# Redesigning a minibinder against a Flavobacteriaceae response regulator

Our target is a response regulator from Flavobacteriaceae.

Target sequence: MSKNILIVHSDQGVSFLLKKMLELPNVHYIVKRTYEEVANAISNNYFDLILTDAAINGNFLFQYIEDLKSNAPKTRIIVMSQMDQYSIKASLKKLGVRDFISLPVNFPKVKSLISNYI

Starting minibinder: NLPETQRKLLGTLTNAITFLESQPHPEDNKSAIAYLEEWIASVEKDKKAPKPDLGKMTPGERKFIIEFRAAVAKSDDAELKKTYLNN

Predicted complex (target, then binder):
């Protein structure tokens, strides 16, 4: 059964590394770089998982996550963040985002986490 | 305080090293990791990316470094600045 993953990051070097990590059987991924591209992708496609940079909508992280949940309610969300702030993680938890990836990326941990969703 | 673009690139280079160190046989990536460390040093001195010595690399290392450099090059400074400055 194929799984569709949306990877959202403005840095194509980071996206490249994430794609290399996700070279797994039955995984199809699409990479988007901007909030507008993400909105368009989720309106036109179903994704099992969204793996998104926290900064894609600048300082409006919680609005961005609310929009994702509203427009893709069945899709699981994992947030990648350089911000190691406990209060941000707690607020995202209230929005139903329980999984976070700190930078620099711990690739074995991320791969294991994604495997639990797909 | 380094400029935002340089801090971002340093983070991306660190992620690449972390990725290579996480592979099953990280000893096979020593030349690629050394190149990435040299690149980090160049960024810290506000210098261009160094030329990789592809002849010293395994075929897997060469493929990774060539593809990674191409991916980084597509993330030009204007797009990165636009993303961060126009939040």
């Amino acid at each position: 059964m194929s799984k569709n993953i949306l990877i959202v990051h403005s840095d194509q070097g980071v996206s490249f590394l994430l794609k290399k990590m996700l070279e797994l059987p039955n995984v199809h991924y699409i990479v988007k770089r901007t909030y507008e591209e993400v909105a368009n992708a989720i309106s036109n496609n179903y994704f099992d998982l969204i793996l998104t940079d926290a900064a894609i909508n600048g300082n409006f992280l919680f609005q961005y996550i609310e929009d994702l949940k509203s427009n893709a309610p069945k899709t699981r969300i994992i947030v990648m963040s350089q911000m190691d702030q406990y209060s941000i993680k707690a607020s995202l938890k209230k929005l139903g985002v329980r999984d976070f990836i700190s930078l620099p990326v711990n690739f074995p941990k991320v791969k294991s986490l994604i495997s639990n969703y797909i | 305080n380094l400029p935002e673009t340089q801090r971002k690139l340093l983070g991306t280079l660190t992620n690449a090293i972390t990725f290579l160190e996480s592979q099953p046989h990280p000893e096979d990536n020593k030349s690629a990791i050394a190149y990435l460390e040299e690149w980090i040093a160049s960024v810290e001195k506000d210098k261009k990316a160094p030329k990789p010595d592809l002849g010293k690399m395994t075929p897997g290392e060469r493929k990774f470094i060539i593809e990674f450099r191409a991916a980084v090059a597509k993330s030009d400074d204007a797009e990165l600045k636009k993303t961060y400055l126009n939040n």

Every structure here, and every verdict on whether a mutation helps, harms or preserves binding, is computed rather than measured.

## Round 1: F19N and L80R

We begin with F19N and L80R, and the design ranks far worse than the start. F19, on the binder's helix 1, normally rests against the target's L17, K20, M21 and F107, while L80, on helix 4, has no stable contact. The mutant cannot be placed reliably on the target. Asparagine probably suits that greasy patch poorly, though L80R may contribute.

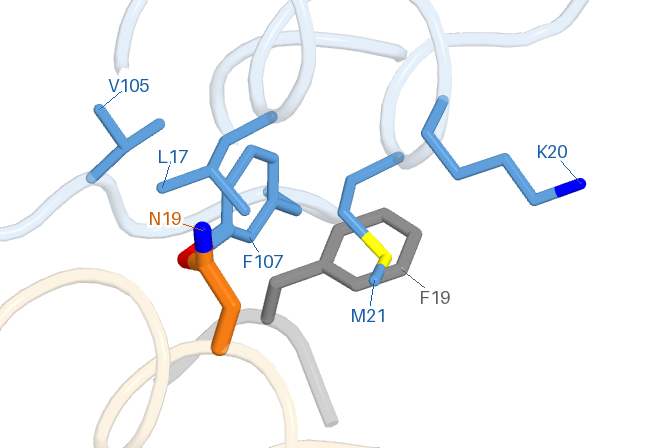
F19N beside target L17, K20, M21 and F107, with the old side chain in gray, the new one in orange and target residues in blue. Here and below, any dashes link polar atoms that lie close in one sampled model; the description keeps to bonds found in a majority of the models.

## Round 2: S75N and N86P

Next come S75N and N86P, which rank better. In its binder loop, N75 keeps serine's hydrogen bond to the backbone of target Q12 and adds packing against target D11. That may be the gain, but we cannot separate it from N86P, in a loop that does not engage the target. Both mutations enter the parent sequence, our running best.

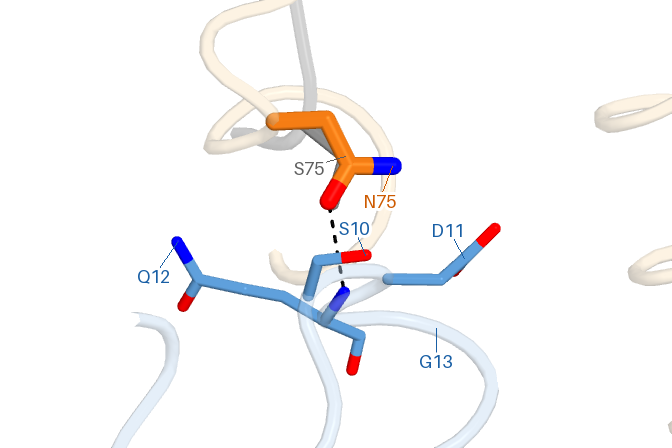
S75N with target S10, D11, Q12 and G13.

## Round 3: A71G

With A71G, the ranking is essentially unchanged. Alanine, on the binder's helix 3, leans on target F16, whereas glycine only grazes target Q12 and G13. The methyl group seems dispensable, but with nothing gained, A71 stays.

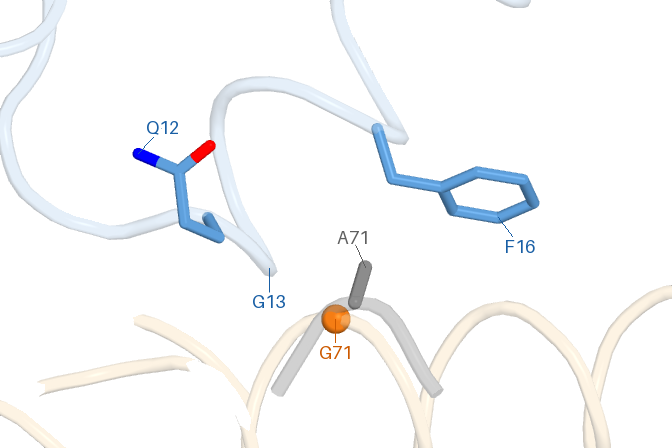
A71G near target Q12, G13 and F16.

## Round 4: F68L and A71L

Now take F68L with A71L: this ranks far worse. In the parent sequence, F68 on helix 3 covers target G13, F16 and L17, and A71 also meets F16. No convincing complex emerges for the mutant. A flat ring may lie over the target's glycine more snugly than leucine can, or position 71 may be overcrowded.

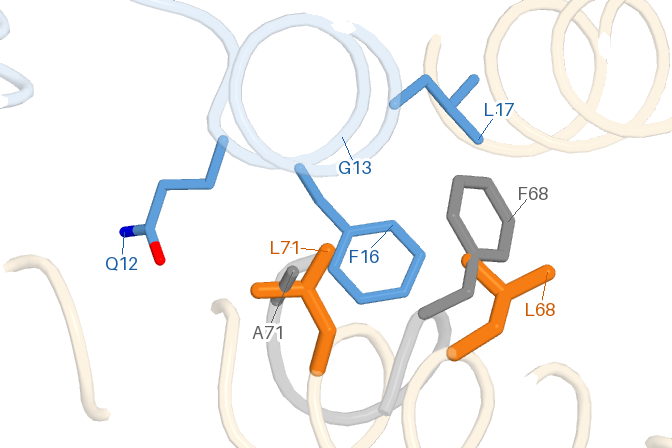
A71L and F68L with target Q12, G13, F16 and L17.

## Round 5: F19V and F68K

F19V plus F68K ranks far worse than the parent sequence. Both binder phenylalanines ordinarily touch target L17 and its neighbors, and without them the binding geometry is uncertain. Shrinking one and charging the other plausibly dismantles the hydrophobic center of the interface.

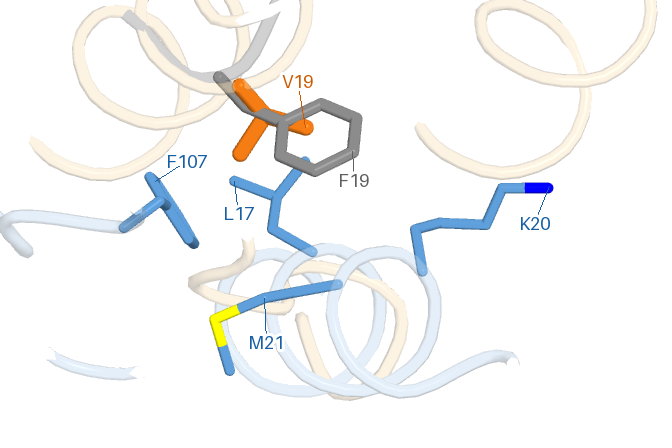
F19V, overlaid on the earlier design's pose, with target L17, K20, M21 and F107.

## Round 6: F19E and K74S

When we combine F19E with K74S, the design ranks far worse. Of phenylalanine's target partners, E19 retains only M21. K74, on helix 3, had packed against target Q12 and made a backbone hydrogen bond to it; serine merely brushes target Q12 and R33. The binder's T12, N15 and S22 lose packing too. Perhaps a charge on the hydrophobic patch unsettles helix 1, although either mutation could be costly.

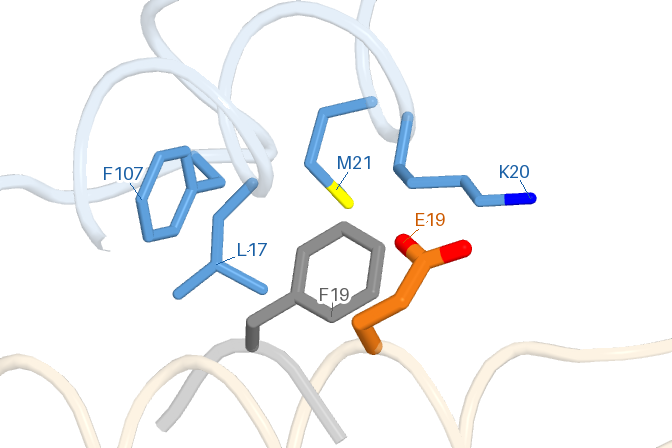
F19E among target L17, K20, M21 and F107.

## Round 7: A71T

On its own, A71T ranks worse. Threonine keeps alanine's contact with target F16 and reaches target Q12, but binder K74 stops packing on Q12, and binder N15 on target V105. Since glycine is tolerated, the likely issue is limited room for a branched side chain.

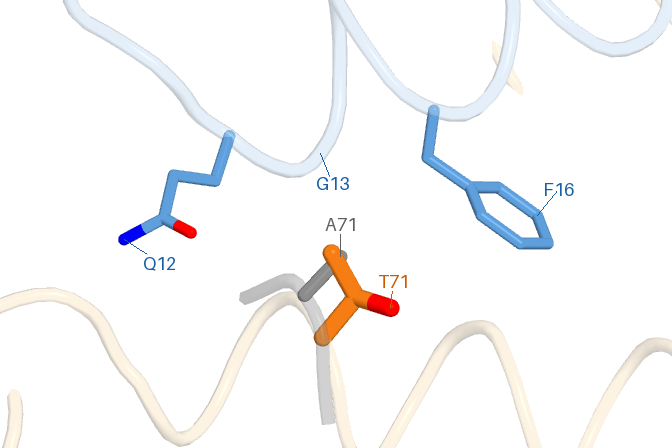
A71T alongside target Q12, G13 and F16.

## Round 8: G60E and N75T

G60E and N75T together rank about level with the parent sequence, which we keep. Position 60, on helix 3, has no lasting target contact either way. T75 gives up asparagine's contacts with target D11 and Q12, so those appear not to be essential, unless G60E somehow compensates.

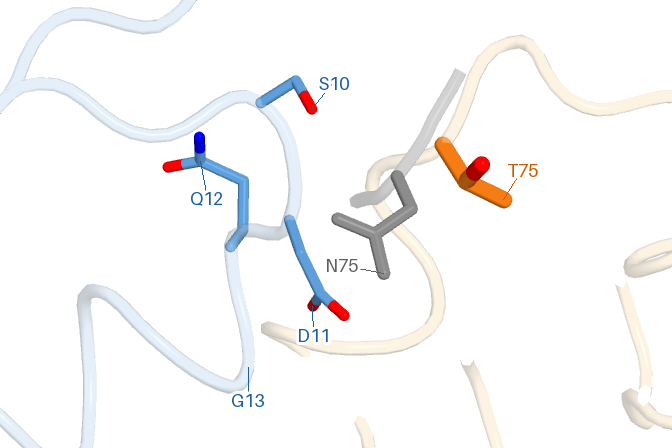
N75T with target S10, D11, Q12 and G13.

## Round 9: K63A and V72T

Here we make K63A and V72T, both on helix 3, and the result ranks far worse. Alanine removes a positive charge near target K20, and threonine settles against target G13, which valine only skimmed. Both sound helpful. Yet while binder A71 gains packing on target Q12, the binder's N15, K74 and N75 lose packing of their own. That wider shift may explain the drop, but we cannot assign it to either mutation.

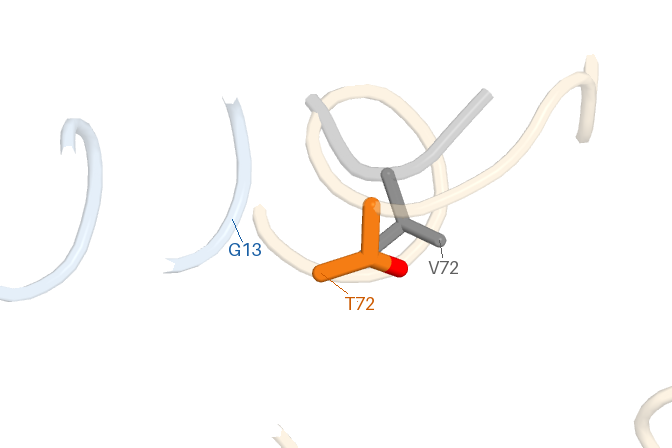
V72T next to target G13.

## Round 10: E21K

The single mutation E21K ranks better. Neither side chain at this helix 1 position holds a contact with the target, and binder N75 actually loses its packing on target D11, so the contacts do not explain the improvement. E21K joins the parent sequence.

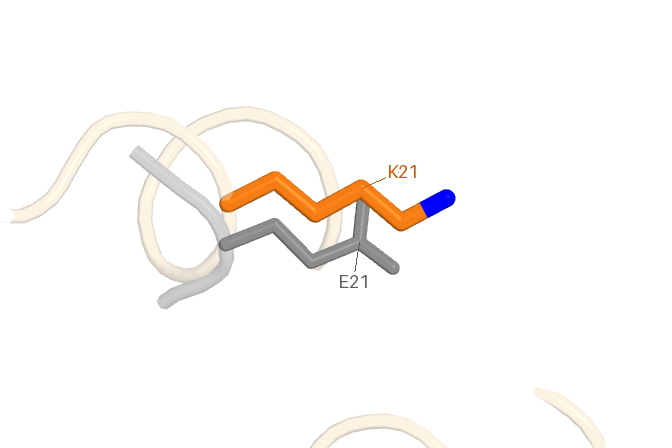
E21K, with no target residue near enough to draw.

## Round 11: K74L

Introducing K74L gives a design that ranks worse. Leucine still lies against target Q12, but the backbone hydrogen bond is gone. Meanwhile, binder N75 gains a hydrogen bond to target D11, and binder N15 moves its packing from target V105 to P104. Lysine may help hold this part of helix 3 in register with Q12.

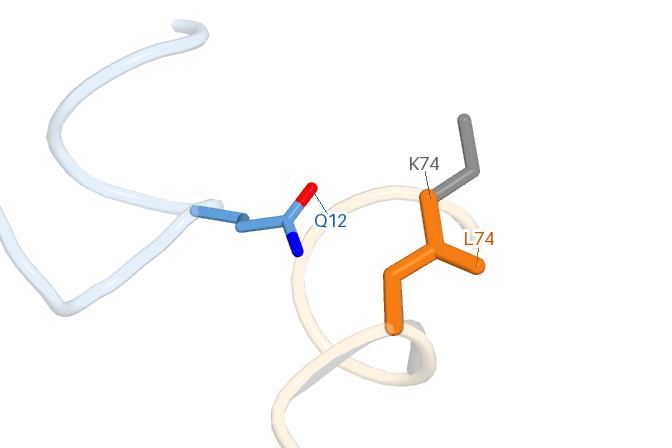
K74L beside target Q12.

## Round 12: N75L

What about N75L? It ranks far worse. The hydrogen bond to the backbone of target Q12 gives way to packing on target D11. Remember that threonine also lacks that bond, at no apparent cost in round 8. The likelier trouble is a bulkier, greasy side chain pressed against a charged aspartate.

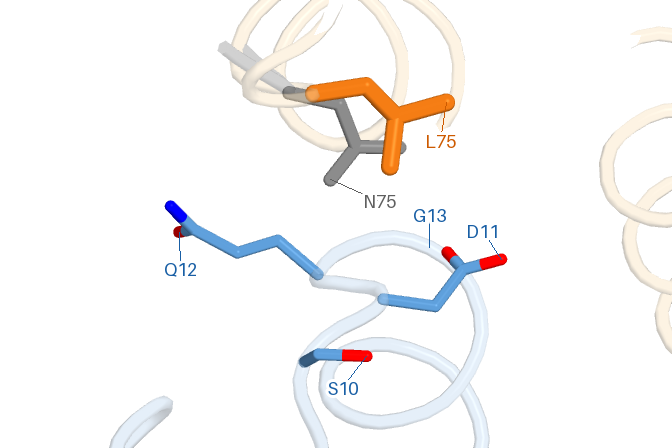
N75L near target S10, D11, Q12 and G13.

## Round 13: S22A and N75Q

The pairing of S22A and N75Q ranks worse. On helix 1, alanine meets target P108 just as serine does. Glutamine preserves the bond to the backbone of target Q12 and adds packing on D11 and Q12. These contacts offer no clear reason for the decline; touching more of the target does not guarantee a better rank.

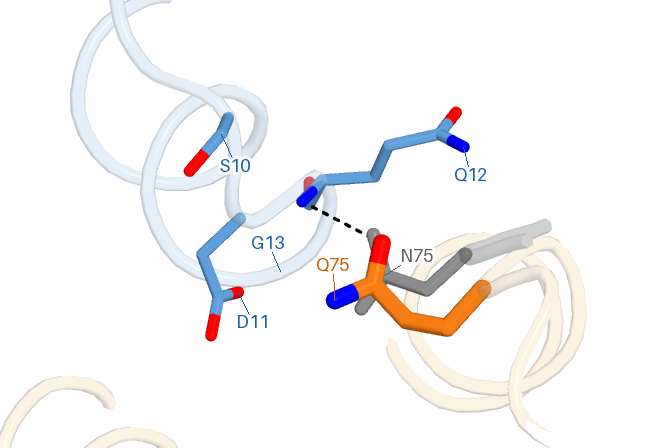
N75Q with target S10, D11, Q12 and G13.

## Round 14: A71K

We return to position 71 with A71K, which ranks far worse. Where alanine sat against target F16, lysine leaves us without a trustworthy model of the complex. With glycine tolerated and threonine unfavorable, this suggests a site that accepts only very small residues, and the leucine in round 4 fits that reading.

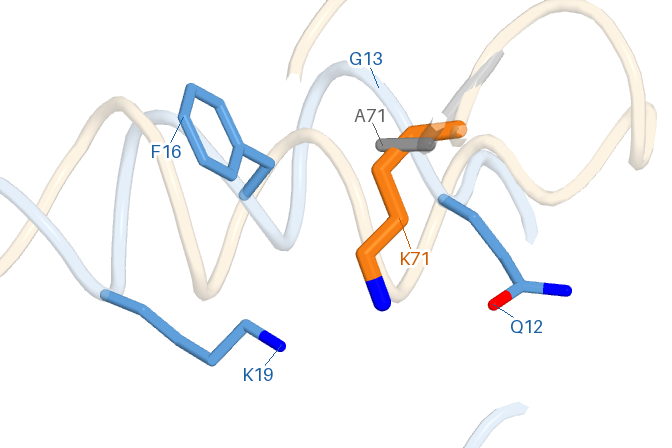
A71K, superimposed on the earlier design's pose, with target Q12, G13, F16 and K19.

## Round 15: A16V and F68L

Put A16V together with F68L, and the design ranks far worse. On helix 1, valine maintains alanine's contact with target L17. L68, however, holds only target F16, letting go of G13 and L17. Binder N15 and K74 lose hydrogen bonds, and T12 loses its packing on target D11. The ring's breadth seems to matter, though valine could share the blame.

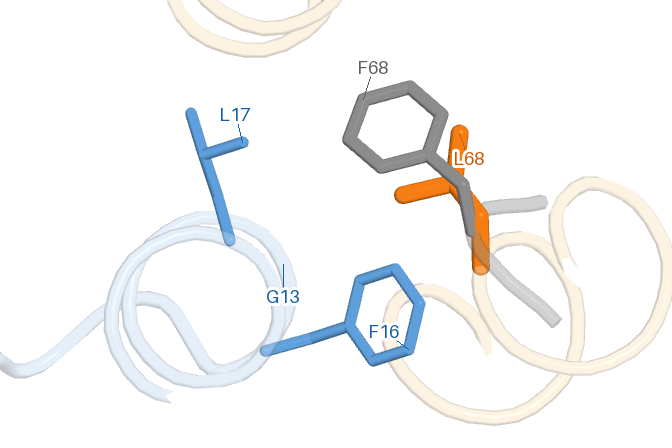
F68L facing target G13, F16 and L17.

## Round 16: A16F and F19L

A16F with F19L ranks worse than the parent sequence. The binder's new phenylalanine touches target L17, as alanine did, and L19 keeps target L17, M21 and F107 but not K20. Binder F64 trades target F16 for K20, and binder T12 parts from target D11. Leucine seems to preserve the hydrophobic patch better than the other replacements for F19, but each comes with a second mutation.

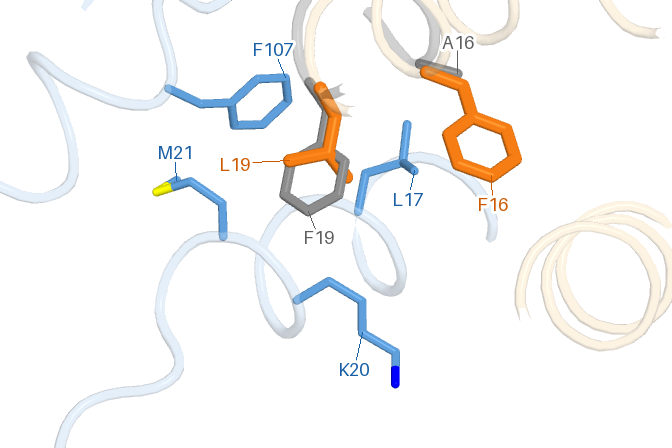
F19L and A16F with target L17, K20, M21 and F107.

## Round 17: E67R and F68L

Mutating two helix 3 neighbors, E67R and F68L, makes the design rank far worse. E67 had packed on target F16 and formed a salt bridge with target K20, with F68 covering the adjacent surface. Now the binder sits differently, and neither new residue keeps hold of the target. Arginine would be expected to repel K20, possibly compounding the loss of the ring.

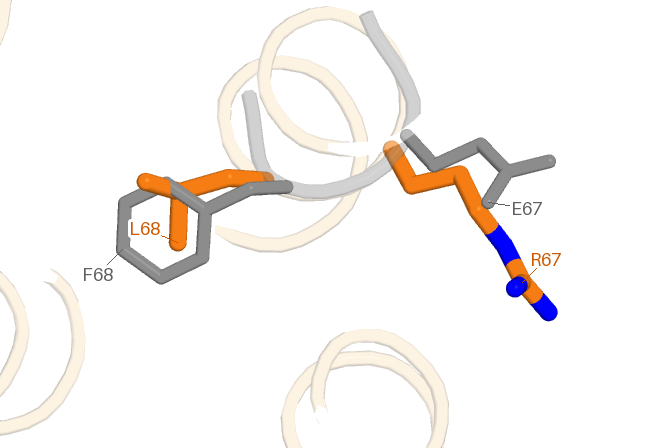
F68L and E67R, with the old binder overlaid on the new pose and no target residue near enough to draw.

## Round 18: Q6K and N15T

With Q6K and N15T, both on helix 1, the design ranks better. Position 6 makes no persistent contact before or after. N15 had packed on target V105 and hydrogen-bonded to its backbone; threonine instead nestles against target L17 and F107. Binder T18 also picks up target P108, and binder N75 gains a hydrogen bond to target D11. Threonine's methyl group plausibly extends the hydrophobic interface, though Q6K may help too. We carry both into the parent sequence.

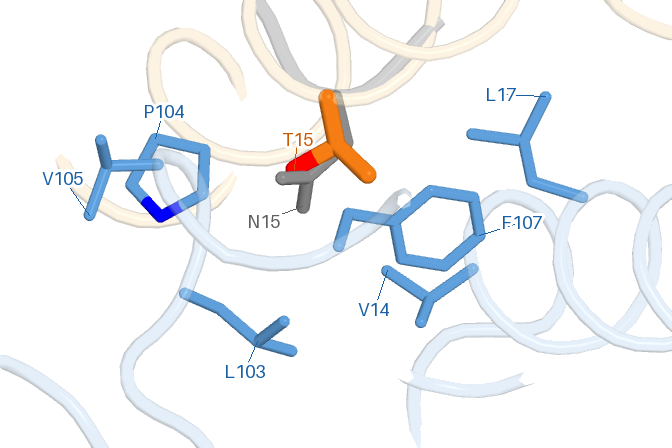
N15T among target V14, L17, P104, V105 and F107.

## Round 19: S22D and E67R

S22D combined with E67R ranks far worse. In the parent sequence, S22 rests on target P108 and E67 pairs with target K20; the mutant finds no dependable docking arrangement. A charge against proline's nonpolar ring, a broken salt bridge, or both could be responsible.

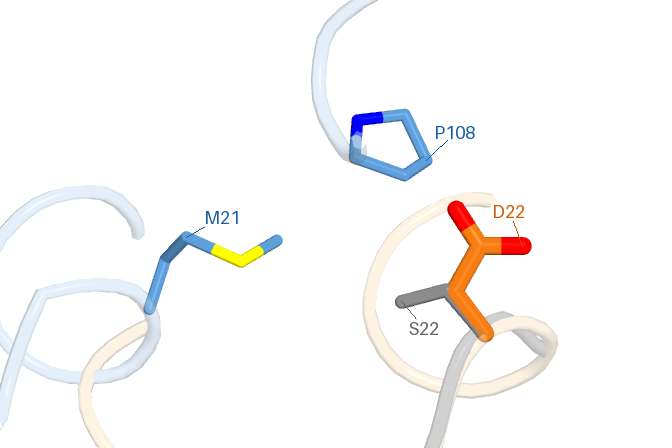
S22D, placed on the earlier design's pose, with target M21 and P108.

## The final design

Our best design comes from round 18. It carries Q6K, N15T, E21K, S75N and N86P, ranks far better than the start, and has a confidently predicted interface.

Final sequence: NLPETKRKLLGTLTTAITFLKSQPHPEDNKSAIAYLEEWIASVEKDKKAPKPDLGKMTPGERKFIIEFRAAVAKNDDAELKKTYLPN

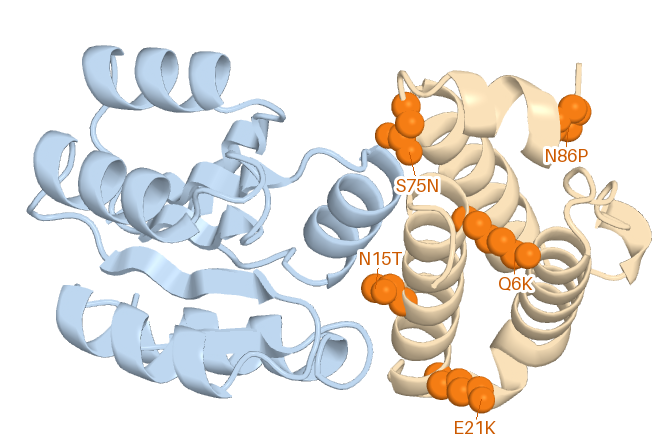
The whole final complex, with the target in pale blue, the binder in pale orange and side chains that differ from the start as orange spheres.

## What this target wants from a binder

The predictions favor an aromatic center on binder helices 1 and 3: F19 against target L17, K20, M21 and F107, and F68 across target G13, F16 and L17. Binder F64, never mutated here, packs alongside. Around that center they favor compact binder residues, with threonine at 15, alanine at 16, serine at 22, and alanine or glycine at 71.

At the rim, the favored design is polar. Binder E67 pairs with target K20, T12 and N75 hydrogen-bond to target D11, and K74 and N75 engage target Q12. Outside the contacts, lysine is preferred to glutamate at 21, for reasons we cannot see.

As for what to avoid, single mutations argue against residues larger than alanine at 71 and against leucine at 74 or 75. Paired mutations argue, less directly, against reversing the charge at 67 or giving up the aromatic rings at 19 and 68.